# Designing an antibody Fv against a DUF1822 protein

The target is a DUF1822 domain-containing protein from Cyanophyceae, possibly one domain of a longer chain.

Target sequence: MSAVTLTDRQIWDELAKLLAPINIDRIATQHLEACNYTIRGYWDSNNKFYEEIALIHPICADLIGRSIGTNLTNNHPNSDWIKLKILLKADLSASKKDLVNDEEDDEIGELTLILDTNLKVIDENWSIDLESPFVIAKIQPN

The binder is an antibody Fv with a heavy chain (HC) and a light chain (LC).

Starting design: VH: QVQLVQSGGGVVQPGRSLKLSCLASGYTSKLKYMNWVKQRPGRGLEWIGRINFDDGETHYNQDFKDRFTISRDKSKNTLYLQMNSLRPEDTAVYYCARNRKFRFADWGQGTLVTVSS VL: DIQMTQSPSTLSASVGDRVTITCKASENVIYLLSWYQQKPGKAPKLLIYGASKLATGVPSRFSGSGSGTDFTLTISSLQPDDFATYYCGQFSSLPFTFGQGTKVEVK

The site is mostly loops: a patch around I56, a stretch from D91 to E107 that includes a short acidic helix, and a segment from D129 to I136 containing hydrophobic P133 and F134. Binder residues always carry HC or LC, and unprefixed residues are the target's. Numbering is sequential along each chain.

All structures and outcomes here are computed predictions, unverified by measurement.

## HC CDR3 and the nearby LC loops

Q: In the opening round, is it correct to say that HC F102L + LC S92T outperforms the starting design?

A: No, it is predicted to underperform. HC F102 rests against D105 and F134, while leucine keeps only D105. LC threonine loses the serine's backbone hydrogen bond to V100, and HC K101 loses one to D105. The missing ring may matter, but either edit could be responsible.

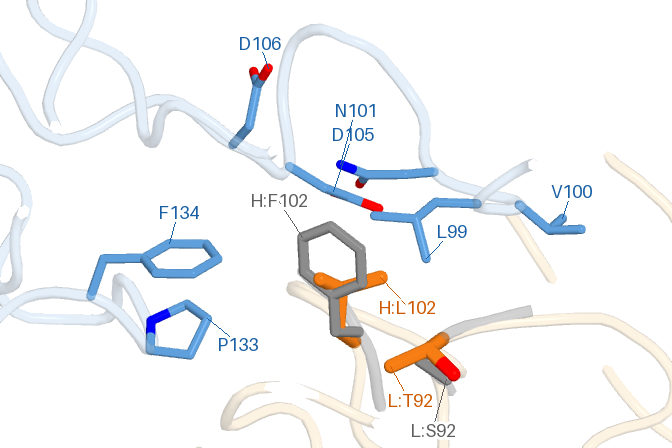
HC F102L + LC S92T near V100, D105 and F134, with old side chains gray, new ones orange and target residues blue. Here and below, any dashes link polar atoms that lie close in one sampled model; the description keeps to bonds found in a majority of the models.

Q: Could HC F102E weaken the interaction?

A: Yes, it is predicted to weaken it greatly. The packing on D105 and F134 gives way to a complex with no reliable placement. Glutamate probably suits neither neighbour, repelling the acid and offering the ring little greasy surface.

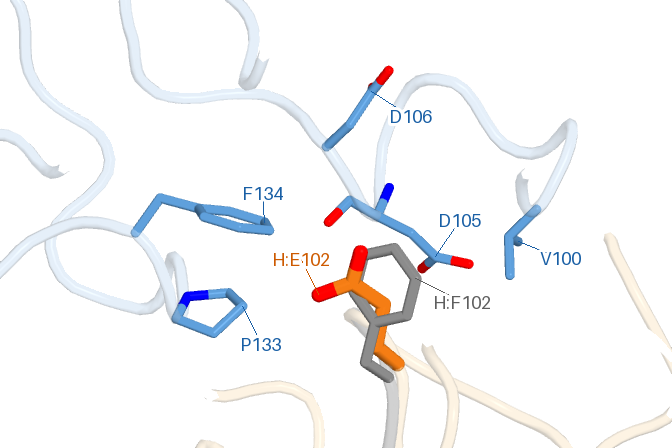
HC F102E among D105, D106, P133 and F134.

Q: Could you say whether HC K101S + LC G50W is favourable?

A: It is predicted to be highly unfavourable. HC K101 originally contacts D105 and forms a salt bridge with D129, while LC G50 grazes P133. The variant has no dependable binding geometry. Lost charge, crowding by tryptophan, or both could explain this.

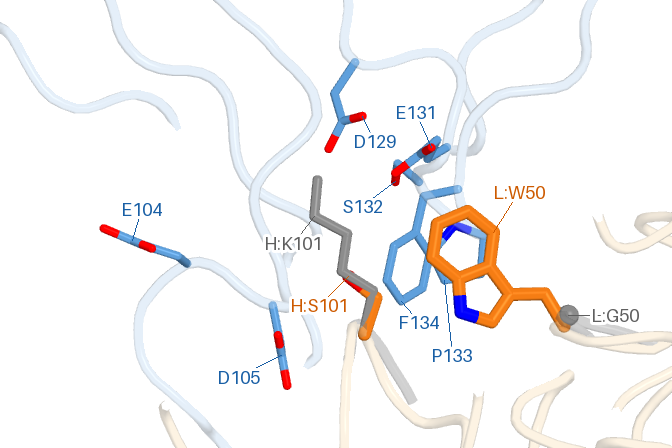
HC K101S + LC G50W, laid onto the earlier design's pose, near D105, D129 and P133.

Q: Is HC R100Y + LC L94K worth making?

A: Not for binding, where little change is expected. HC tyrosine lies against E131 in place of arginine's salt bridge, and HC R103 takes up that pairing. LC lysine trades packing on V100 for a backbone hydrogen bond with D98. HC K101 and LC Y49 each lose a hydrogen bond, so gains and losses may cancel.

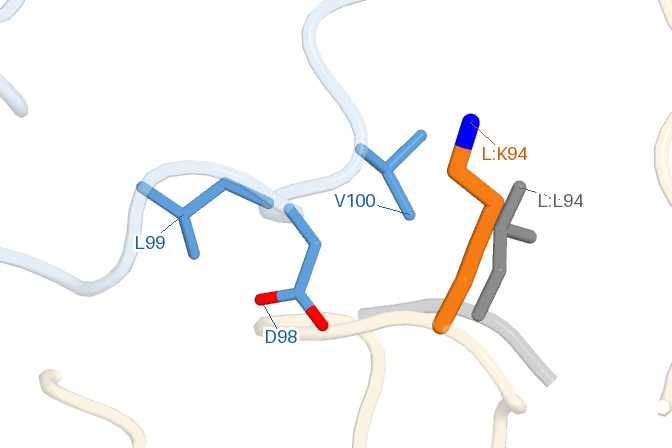
LC L94K beside D98, L99 and V100.

## LC CDR1 and CDR3

Q: How should LC I30R + LC S92L rank against the starting design?

A: Above it in predicted binding. LC I30 only brushes L92, S95 and L99, whereas arginine packs on L92 and hydrogen-bonds to the D91 backbone. The new LC leucine gives up the backbone bond with V100 but settles against S95 and K96. Longer side chains seem to reach this loop better, though the credit cannot be divided. Both edits carry forward into the best design so far.

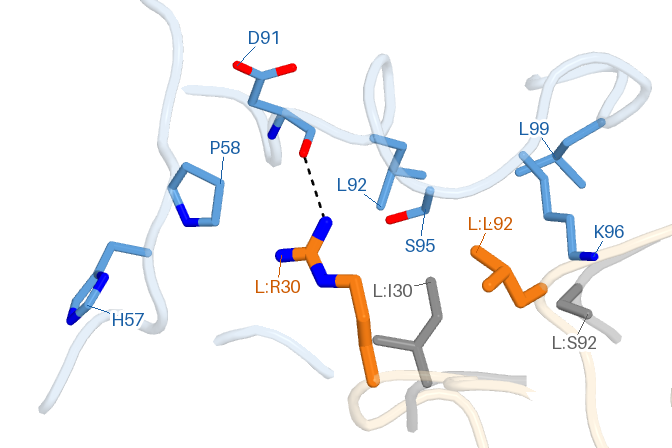
LC I30R + LC S92L near D91, L92, S95 and K96.

Q: Is it correct to say that LC L92E outperforms the best design so far?

A: No, it is expected to underperform. Glutamate replaces packing on S95 and K96 with a hydrogen bond to S95. LC L94 gains contact with D98, but LC R30 loses its bond to D91. Nonpolar packing appears more useful here than another acid facing an acidic target.

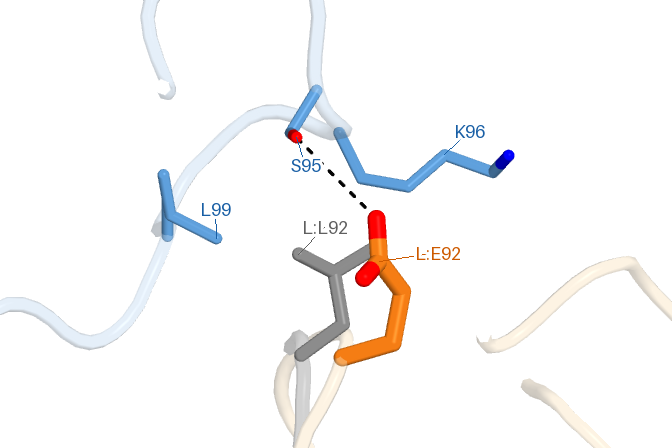
LC L92E beside S95, K96 and L99.

Q: Could LC Y31V weaken the interaction?

A: Unlikely, as it is predicted to strengthen it. Tyrosine packs on I56, while valine reaches both I56 and F134, and HC F102 gains contact with N101. A compact hydrophobic side chain may let the surfaces nest more closely. This edit joins the best design so far.

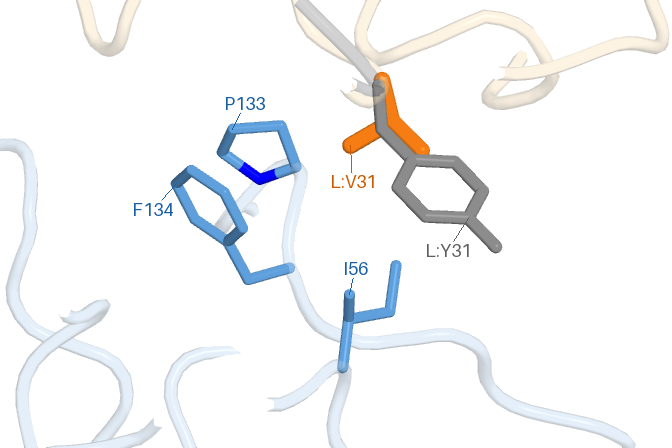
LC Y31V near I56, P133 and F134.

Q: Would LC L94F be a favourable edit?

A: It is predicted to be neutral. Phenylalanine retains leucine's packing on V100 and adds a backbone hydrogen bond with D98. New contacts appear elsewhere, including an HC K101 salt bridge with E131, while HC F102 leaves N101. The added contacts bring no clear benefit, and leucine stays.

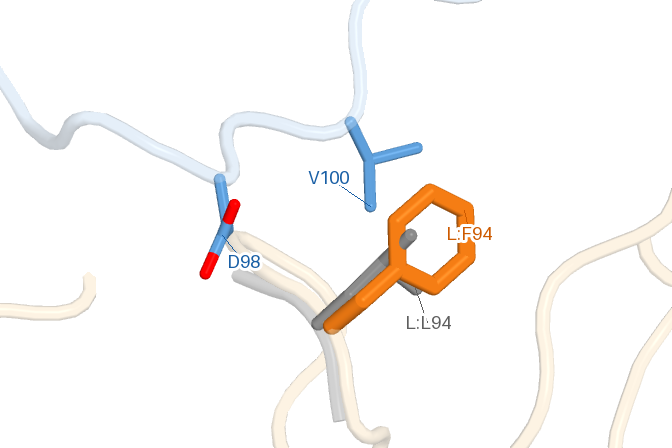
LC L94F beside D98 and V100.

## The LC against the D129–I136 segment

Q: Is LC Y49W + LC S93T worth making?

A: Probably not, since binding is predicted to fall. Tryptophan packs on E131 and P133 but lacks tyrosine's hydrogen bond to the E131 backbone. LC K53 also loses its hold on L130 and S132. LC position 93 makes only glancing contacts either way, so the disturbed hydrogen bonds are the likelier cause, though neither edit is isolated.

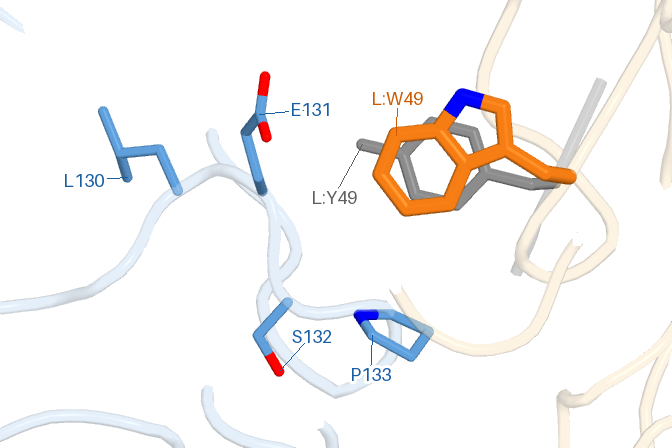
LC Y49W alongside L130, E131, S132 and P133.

Q: How should LC K53W + LC L94W rank against the best design so far?

A: Far below it in predicted binding. LC K53 hydrogen-bonds to the backbones of L130 and V135 and packs on S132 and P133. Tryptophan keeps only the V135 bond and shifts its packing toward I136 and A137. LC W94 retains V100 and adds D98, but HC F102 loses L92, N101 and P133. Together, the bulky rings may pull the interface out of register.

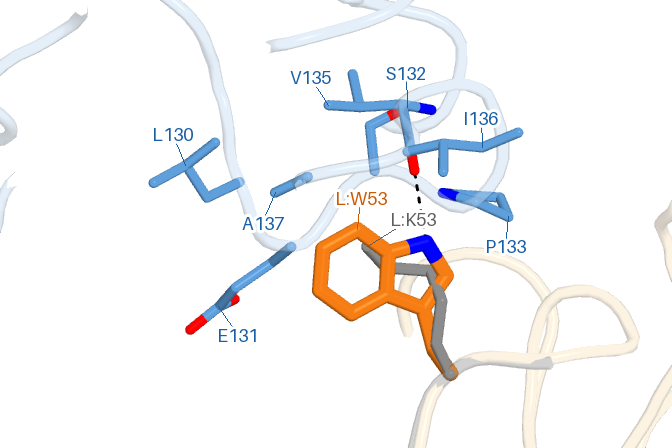
LC K53W along the segment from L130 to A137.

Q: Is it correct to say that LC L32F + LC S93G outperforms the best design so far?

A: No, it is predicted to underperform by a wide margin. Leucine covers P133 and F134, while phenylalanine keeps F134 and swaps P133 for L92. HC F102 loses L92, suggesting that the rings compete for space. LC position 93 stays peripheral, although glycine could loosen its loop.

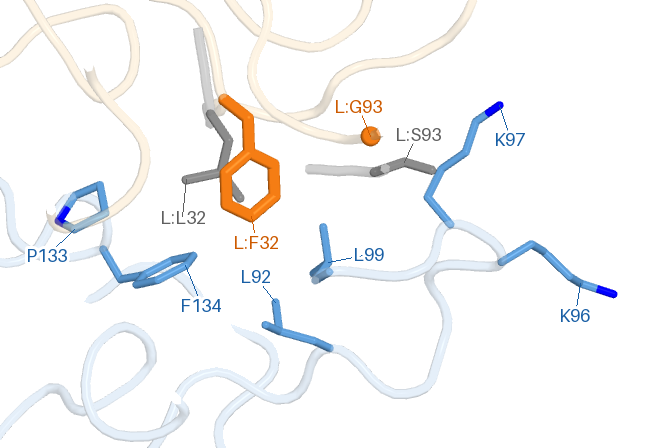
LC L32F + LC S93G near L92, K96, K97, P133 and F134.

## The acidic stretches and the F134 patch

Q: Could HC Y33H + HC R50K weaken the interaction?

A: Unlikely, as predicted binding stays similar. Histidine hydrogen-bonds to D105, where tyrosine only skims V100 and D102. The shorter lysine loses arginine's packing and hydrogen bond at V100. These effects may offset each other, and neither edit is kept.

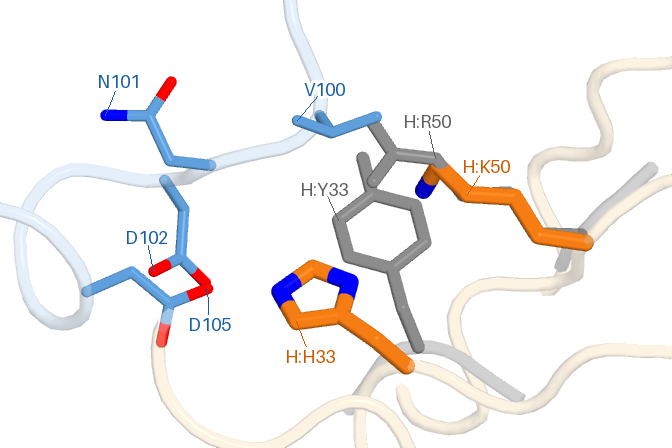
HC Y33H + HC R50K near V100, D102 and D105.

Q: Could you say whether LC L32Y is favourable?

A: It is predicted to be very unfavourable. Leucine fits against P133 and F134, but with tyrosine the complex has no trustworthy arrangement. Alongside the phenylalanine variant, this suggests too little room for an aromatic ring.

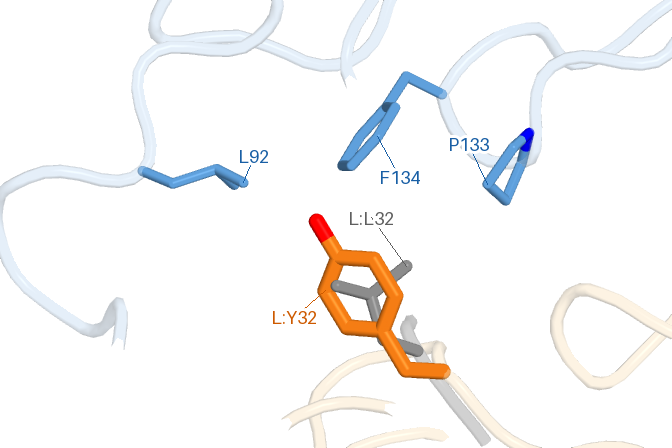
LC L32Y near L92, P133 and F134.

Q: Is HC F102D + LC K53F worth making?

A: Probably not, since a steep drop in binding is predicted. In the best design so far, HC F102 packs on L92, N101, D105, D106, P133 and F134, while LC K53 grips the nearby backbone. The variant cannot be placed with confidence. Aspartate probably shares glutamate's problem, and phenylalanine cannot supply lysine's side-chain hydrogen bonds, so both may contribute.

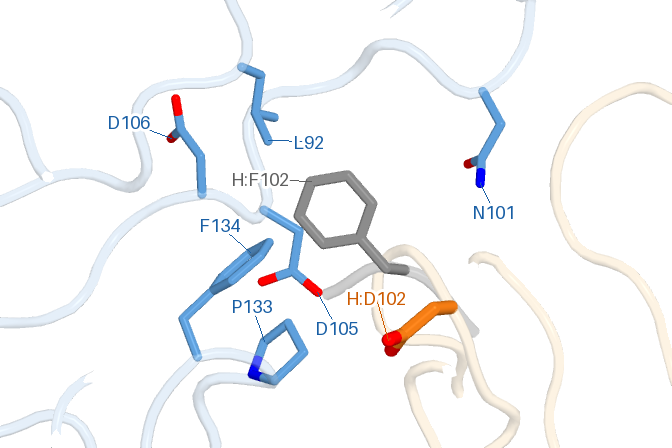
HC F102D among L92, D105, D106, P133 and F134.

Q: How should HC R100Q + LC S52D rank against the best design so far?

A: Below it in predicted binding. Glutamine loses the salt bridge and hardly meets E131, although HC R103 again steps in. LC serine's faint contact with I136 disappears, and LC K53 loses its bond to L130. Making the binder more negative may hurt here, but the edits' separate effects are unknown.

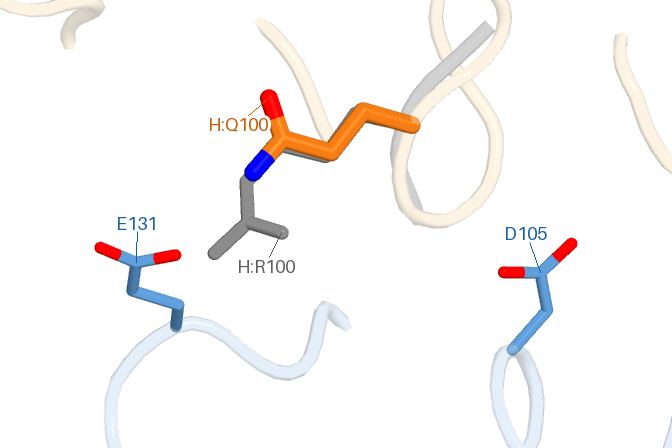
HC R100Q near D105 and E131.

## What this target wants from a binder

The best design overall carries LC I30R + LC Y31V + LC S92L. It is predicted to bind far better than the start, with moderate confidence in the modelled interface.

Final design: VH: QVQLVQSGGGVVQPGRSLKLSCLASGYTSKLKYMNWVKQRPGRGLEWIGRINFDDGETHYNQDFKDRFTISRDKSKNTLYLQMNSLRPEDTAVYYCARNRKFRFADWGQGTLVTVSS VL: DIQMTQSPSTLSASVGDRVTITCKASENVRVLLSWYQQKPGKAPKLLIYGASKLATGVPSRFSGSGSGTDFTLTISSLQPDDFATYYCGQFLSLPFTFGQGTKVEVK

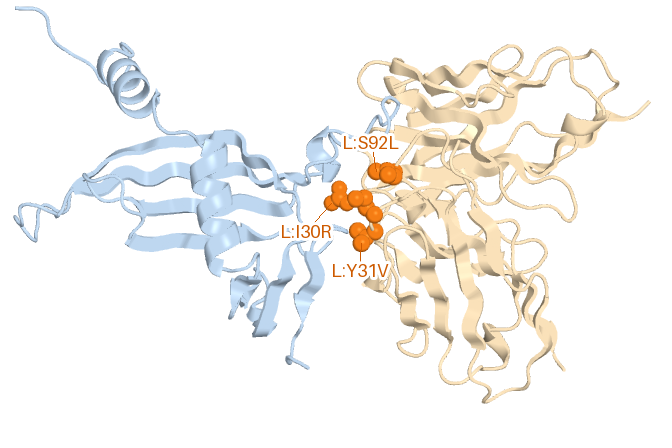
The whole final complex, with the target pale blue, the binder pale orange and side chains that differ from the start as orange spheres.

The predictions favor a closely fitted hydrophobic centre around P133 and F134: phenylalanine at HC 102, leucine at LC 32, and compact valine at LC 31, which also reaches I56. On the D91–K96 stretch, they favor LC R30 paired with nonpolar LC L92.

Around that centre, the favored design keeps LC Y49 and LC K53 hydrogen-bonded to the target's backbone, with HC K32, HC R100 and HC K101 meeting E104, E131 and D129 respectively. HC 33, HC 50 and LC 94 appear more tolerant, and HC R100 can be replaced in at least one combination.

The predictions argue against acids at HC 102 or LC 92 and aromatic rings at LC 32. Less certainly, because those edits come in pairs, they also discourage large rings at LC 50 or LC 53 and tryptophan at LC 49.